# Nanobody variants against stage 0 sporulation protein A

Target, stage 0 sporulation protein A (Spo0A): MRARTRDFLRSLNIGPWLIGFNMLGDAIDAAEGQHSGGLIGCYDYLSGKYGRDRKRLDDDIRRAVGIAWREQCHVMEKVMGRPLNRPPSPKDFIYAAAEYLNQIEEEEMMN

Starting nanobody, numbered sequentially along the chain: DVQLVESGGGLVQAGGSLGLSCAASGTISRVIMMGWYRQAPGKQREMVATSYSIGLLDYADSAKGRFTISRDNAKNTVYLQMNSLKPEDTAVYYCNYRSYDPGDTEYNYWGQGTQVTVSS

All structures and binding effects described here are computed, and however plausible they seem, none has been measured.

## 1. L57W

In CDR2 of the binder, L57 only grazes K78 on a target helix. Replacing it with tryptophan is predicted to be strongly beneficial, and the variant becomes the parent sequence. W57 rests against K78, while binder L56 gives up its own contact with that lysine. The broad indole ring probably covers the long aliphatic part of the lysine better than leucine can.

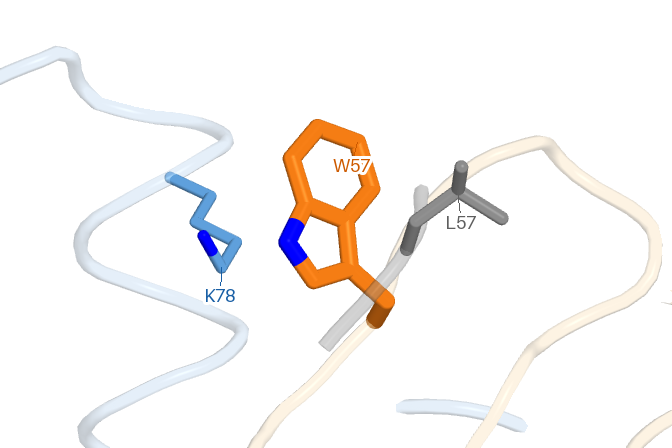
L57W beside target K78, with the old side chain in gray, the new one in orange and target residues in blue. These views use one predicted model apiece and draw its polar contacts as dashes; a bond that most other predictions lack is treated as absent in the text.

## 2. R30L

Binder R30, in CDR1, lies against the helical target residue D7 and forms a salt bridge with it. The leucine variant comes out far behind in the prediction and is discarded. It has no reliably modelled binding mode, plausibly because a short hydrocarbon side chain leaves the aspartate without its positive partner.

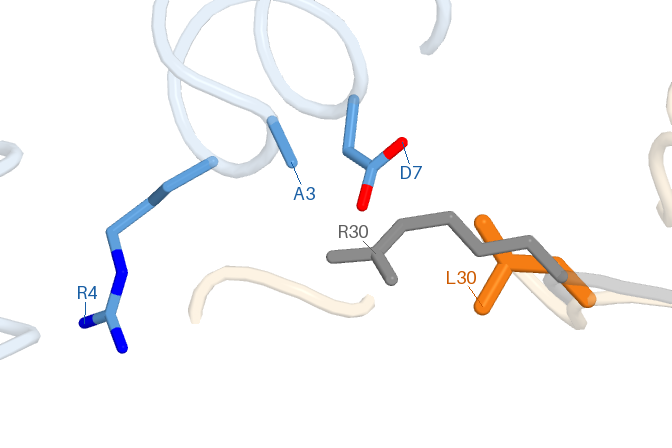
R30L with target A3, R4 and D7.

## 3. Y52D and D104V

Y52, in the binder's CDR2, contacts target S11 and hydrogen-bonds to Q72. In CDR3, D104 forms salt bridges with target R6 and R10 and touches P16. Together the substitutions are predicted to be strongly deleterious, and the complex becomes uncertain. Valine cannot pair with the arginines, and aspartate lacks the reach of tyrosine, so either could be responsible.

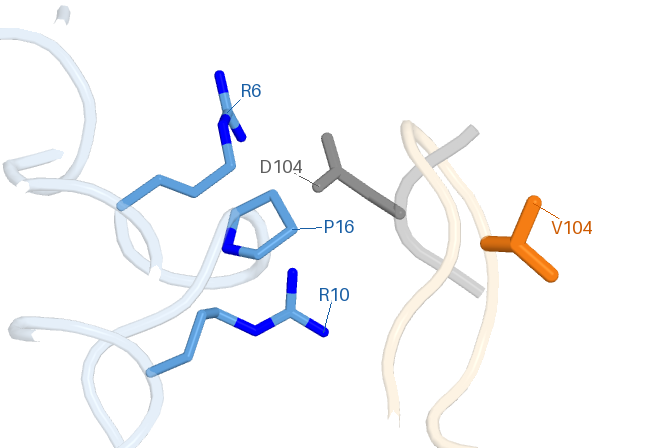
D104V near target R6, R10 and P16, with the variant superimposed on the parent's pose.

## 4. R30M and G55S

This variant replaces binder R30, the partner of target D7, and G55, a CDR2 residue that just brushes target Y100. It falls far behind the parent sequence in the prediction, with no dependable placement on the target. Methionine is long and flexible but uncharged, so the missing salt bridge is a likely cause. Serine may also restrict the loop, although its effect is not isolated.

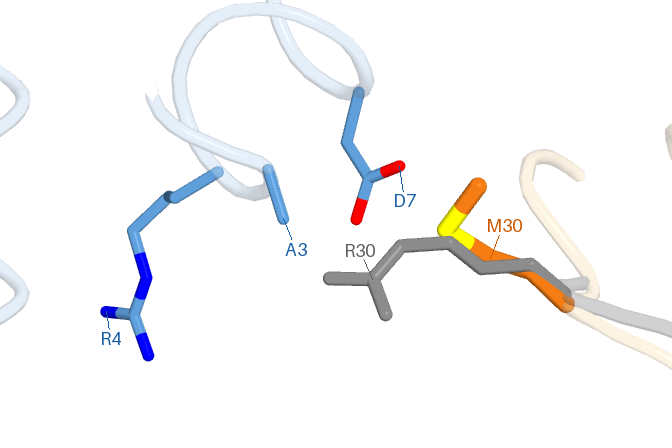
R30M near target A3, R4 and D7, with the variant overlaid on the parent's pose.

## 5. R30W

Tryptophan alone now takes the place of binder R30 and its ion pair with target D7. The predicted effect is strongly deleterious, and the binding geometry is unresolved. Together with R30L, this suggests that hydrophobic surface, whether small or large, cannot replace what arginine offers the aspartate.

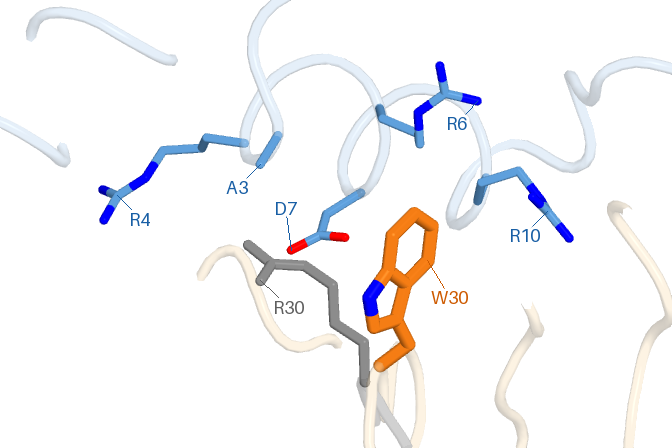
R30W near target A3, R4, R6, D7 and R10, with the variant placed in the parent's pose.

## 6. W57Q and Y100E

Binder W57 covers target K78. Binder Y100, in CDR3, lies along target R6, D7 and R10 and hydrogen-bonds to D7. Changing both leaves the variant far behind in the prediction, without a trustworthy model of the complex. Glutamine gives up the ring at K78, while glutamate, though attractive to arginines, could repel D7. Their shares of the loss cannot be separated.

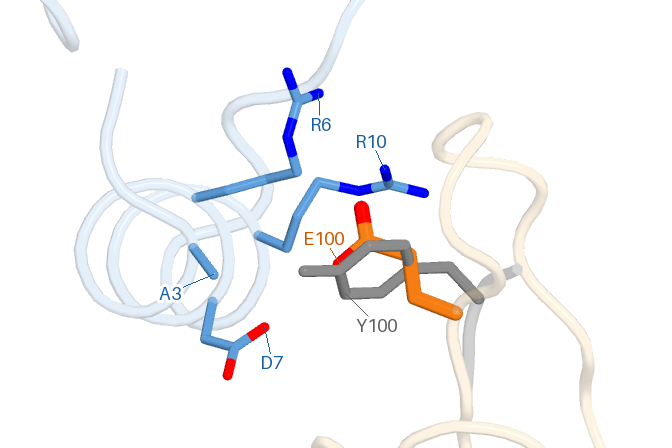
Binder Y100E near target A3, R6, D7 and R10, with the variant superimposed on the parent's pose.

## 7. R30Y and Y100F

Both binder residues engage target D7, R30 through a salt bridge and Y100 through a hydrogen bond. The pair of substitutions is predicted to be highly deleterious, and no convincing interface emerges. Losing the charge at 30 and the hydroxyl at 100 probably leaves D7 poorly satisfied. Since other R30 variants fare badly alone, this does not establish whether phenylalanine would be tolerated.

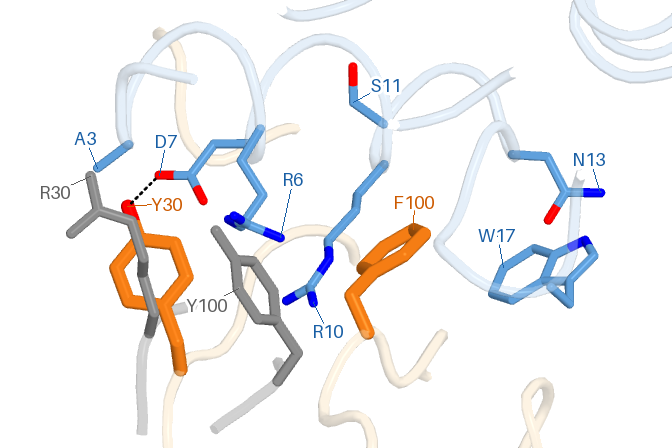
Binder R30Y and Y100F with nearby target residues, including R6, D7 and R10.

## 8. L56K and Y100H

L56, in the binder's CDR2, sits against a hydrophobic patch formed by target V75, V79 and Y100. The binder's own Y100 contacts target R6, D7 and R10. This variant comes out far behind in the prediction, and its docking is uncertain. Lysine would bring a charge into the nonpolar patch, and histidine may be too short to reproduce tyrosine's bond to D7. Either or both may matter.

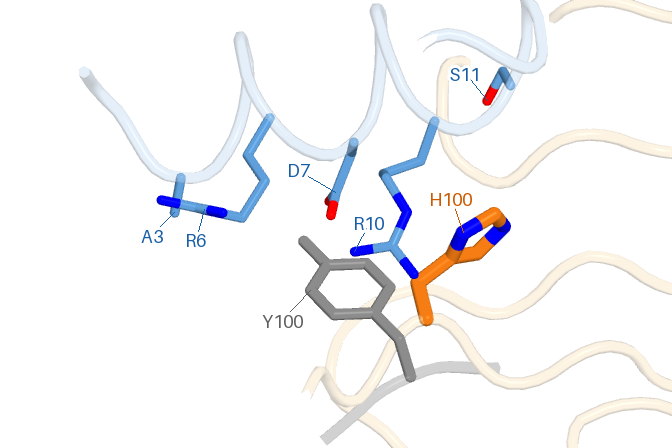
Binder Y100H near target R6, D7, R10 and S11, with the variant overlaid on the parent's pose.

## 9. R30K and E106Y

Binder R30 pairs with target D7, while E106, in CDR3, forms a salt bridge with target R10 and touches W17. The prediction finds the combination strongly deleterious and settles on no reliable arrangement. Lysine keeps the charge but lacks arginine's flat, multiply hydrogen-bonding head, and tyrosine removes a charged partner of R10. Lysine therefore cannot be judged on its own.

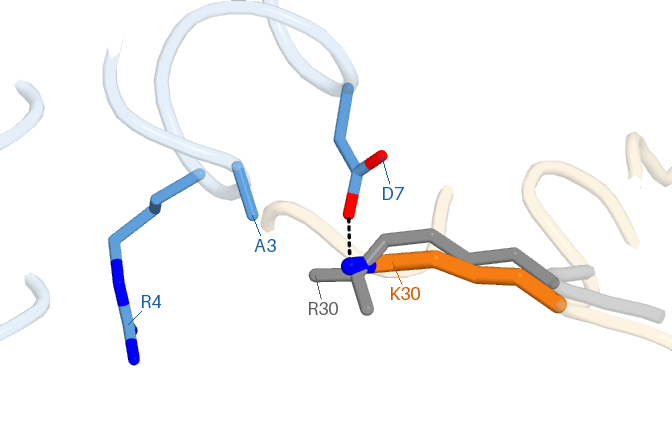
R30K with target A3, R4 and D7.

## 10. I32R

In the binder's CDR1, I32 nestles against target D7 and R10. Arginine here is predicted to be strongly deleterious, leaving the binding mode in doubt. Although it could in principle pair with D7, it probably crowds a site suited to a compact side chain and places a positive charge beside R10.

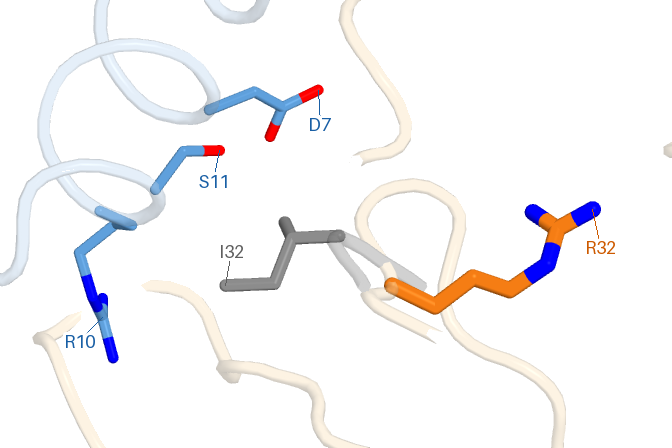
I32R near target D7, R10 and S11, with the variant placed in the parent's pose.

## 11. Y52N

Binder Y52, which touches target S11 and hydrogen-bonds to Q72, is the only residue changed. Asparagine puts the variant far behind in the prediction, and no well-defined complex results. The amide can form hydrogen bonds, but it is probably too short to reach Q72 and too small to fill the space of the ring.

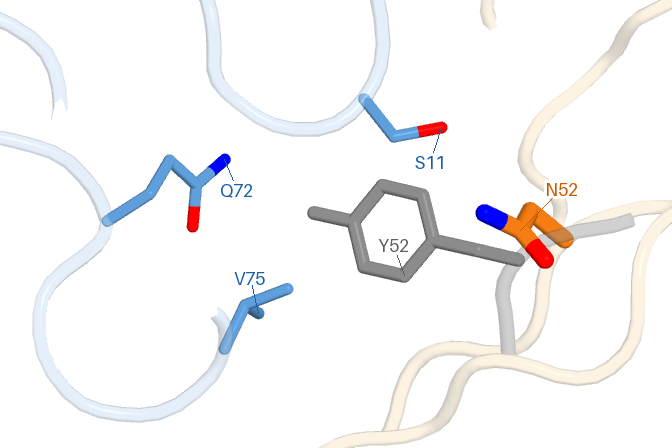
Y52N near target S11, Q72 and V75, with the variant superimposed on the parent's pose.

## 12. D104E

Binder D104 bridges target R6 and R10 and touches the loop residue P16. Lengthening it by one methylene is predicted to be beneficial, and this variant, which retains W57, becomes the parent sequence. E104 keeps both salt bridges and the P16 contact, adding close contact with R6 and a backbone hydrogen bond to R10. Binder I32 also gains a contact with target S11. The extra reach probably lets the loop fit the arginines more comfortably without sacrificing charge.

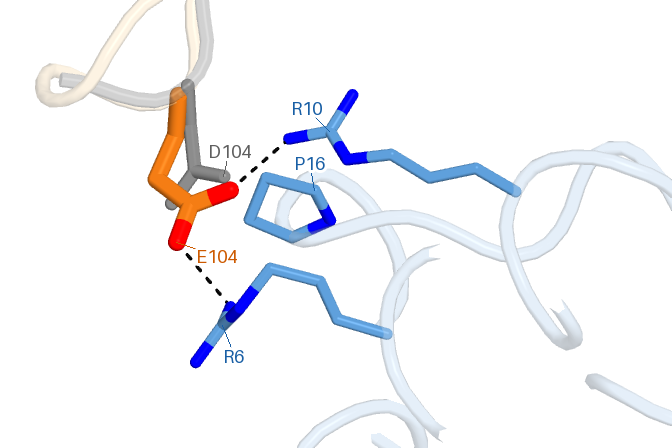
D104E with target R6, R10 and P16.

## 13. Y52T and W57D

In the new parent sequence, binder Y52 contacts target S11 and V75 and hydrogen-bonds to Q72. Binder W57 lies against target K78 and makes a backbone hydrogen bond to it. Replacing both rings is predicted to be strongly deleterious, with no credible bound structure. Threonine likely falls short of Q72, as inferred for asparagine. Any attraction between aspartate and K78 is not enough to rescue the pair.

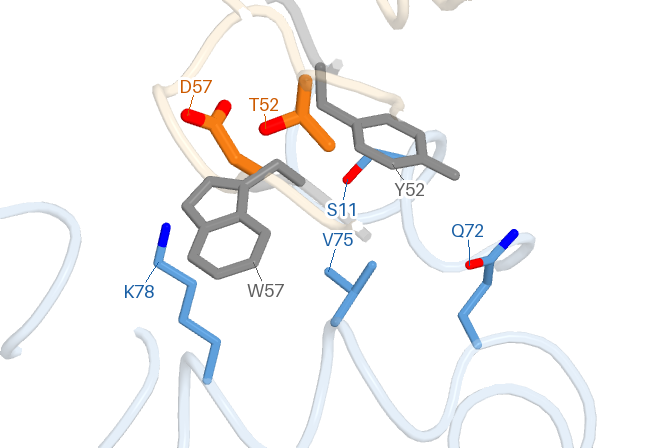
Y52T and W57D with target S11, Q72, V75 and K78.

## 14. Y100M

Binder Y100 lies against target R6 and R10 and hydrogen-bonds to D7. The methionine variant comes out far behind in the prediction and is dropped. M100 only skims the two arginines and makes no bond to D7. Binder R30 fits less closely against D7, I32 loses target S11, and E104 loses its backbone bond to R10. Binder D58 gains a contact with target V75, but binder R98 now sits near the like-charged R10. The tyrosine thus appears to organize its neighbors as well as making contacts itself.

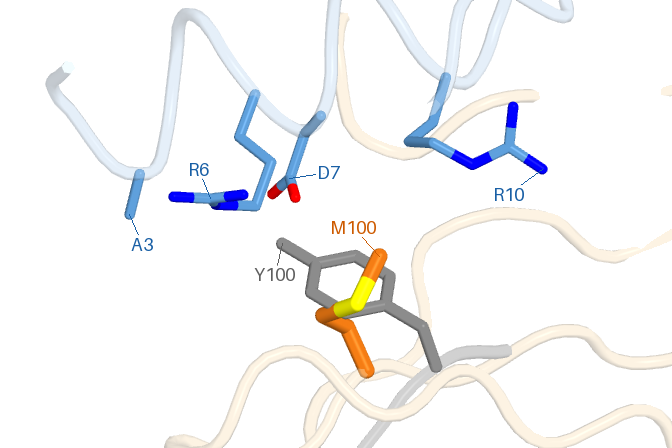
Binder Y100M with target A3, R6, D7 and R10.

## 15. Y100R

Arginine is tried in place of binder Y100, the ring that meets target R6 and R10 and bonds to D7. A strongly deleterious effect is predicted, and the nanobody cannot be placed with confidence. Repulsion from the two target arginines, added to the loss of the ring, probably outweighs any pairing with D7.

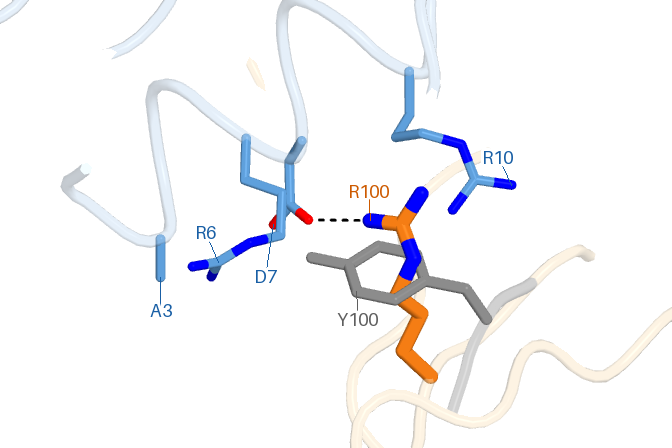
Binder Y100R with target A3, R6, D7 and R10.

## 16. M33G and S99T

Neither M33, in the binder's CDR1, nor S99, in CDR3, touches the target consistently. The double variant comes out ahead in the prediction, and both substitutions are kept. G33 and T99 likewise make no lasting target contact. Elsewhere, binder D58 gains a contact with target V75 and I32 loses the one with S11. These shifts do not explain the gain, which may reflect loop conformation and cannot be assigned to either substitution.

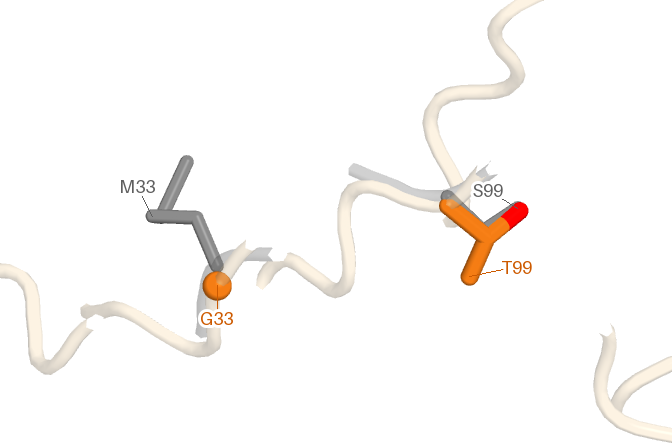
M33G and S99T, with no target residue close enough to be drawn.

## Final design and what the predictions favor

The best design carries M33G, L57W, S99T and D104E. It comes out far ahead of the starting nanobody in the prediction, with a confidently modelled interface.

Final sequence: DVQLVESGGGLVQAGGSLGLSCAASGTISRVIGMGWYRQAPGKQREMVATSYSIGLWDYADSAKGRFTISRDNAKNTVYLQMNSLKPEDTAVYYCNYRTYDPGETEYNYWGQGTQVTVSS

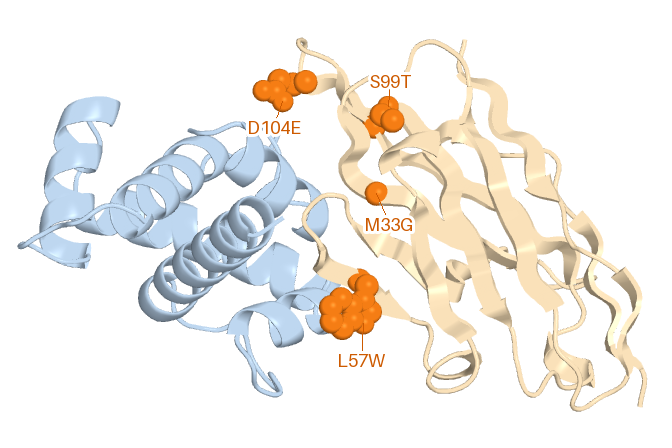
The final complex, with the target in pale blue, the binder in pale orange and side chains that differ from the start as orange spheres.

Along the target helix bearing R6, D7 and R10, the predictions favor closely matched charges. Binder R30 pairs with D7, E104 with both arginines, and E106 with R10, with glutamate preferred to aspartate at 104. Binder Y100 supplies a ring for the arginines and a hydroxyl for D7, while the compact I32 rests against R10. Binder R98, which is never varied, hydrogen-bonds to target N13 and the R10 backbone.

In CDR2, the predictions favor aromatic and nonpolar side chains: tyrosine at 52 to reach target S11 and Q72, and tryptophan at 57 to cover K78. Binder L56 meets target F8, V75, V79 and Y100, although its replacement is tested only in combination. The unvaried I54 adds contacts with target R4, F8 and Y100, and D58 with H74 and V75.

The changes to avoid, according to the predictions, are uncharged residues at binder position 30, arginine at 32 or 100, and loss of the ring at 52 or 100. The gains come from a larger ring over K78, a longer acid at the arginine pair and a joint change at two loop positions without steady target contacts, all with the existing salt bridges preserved.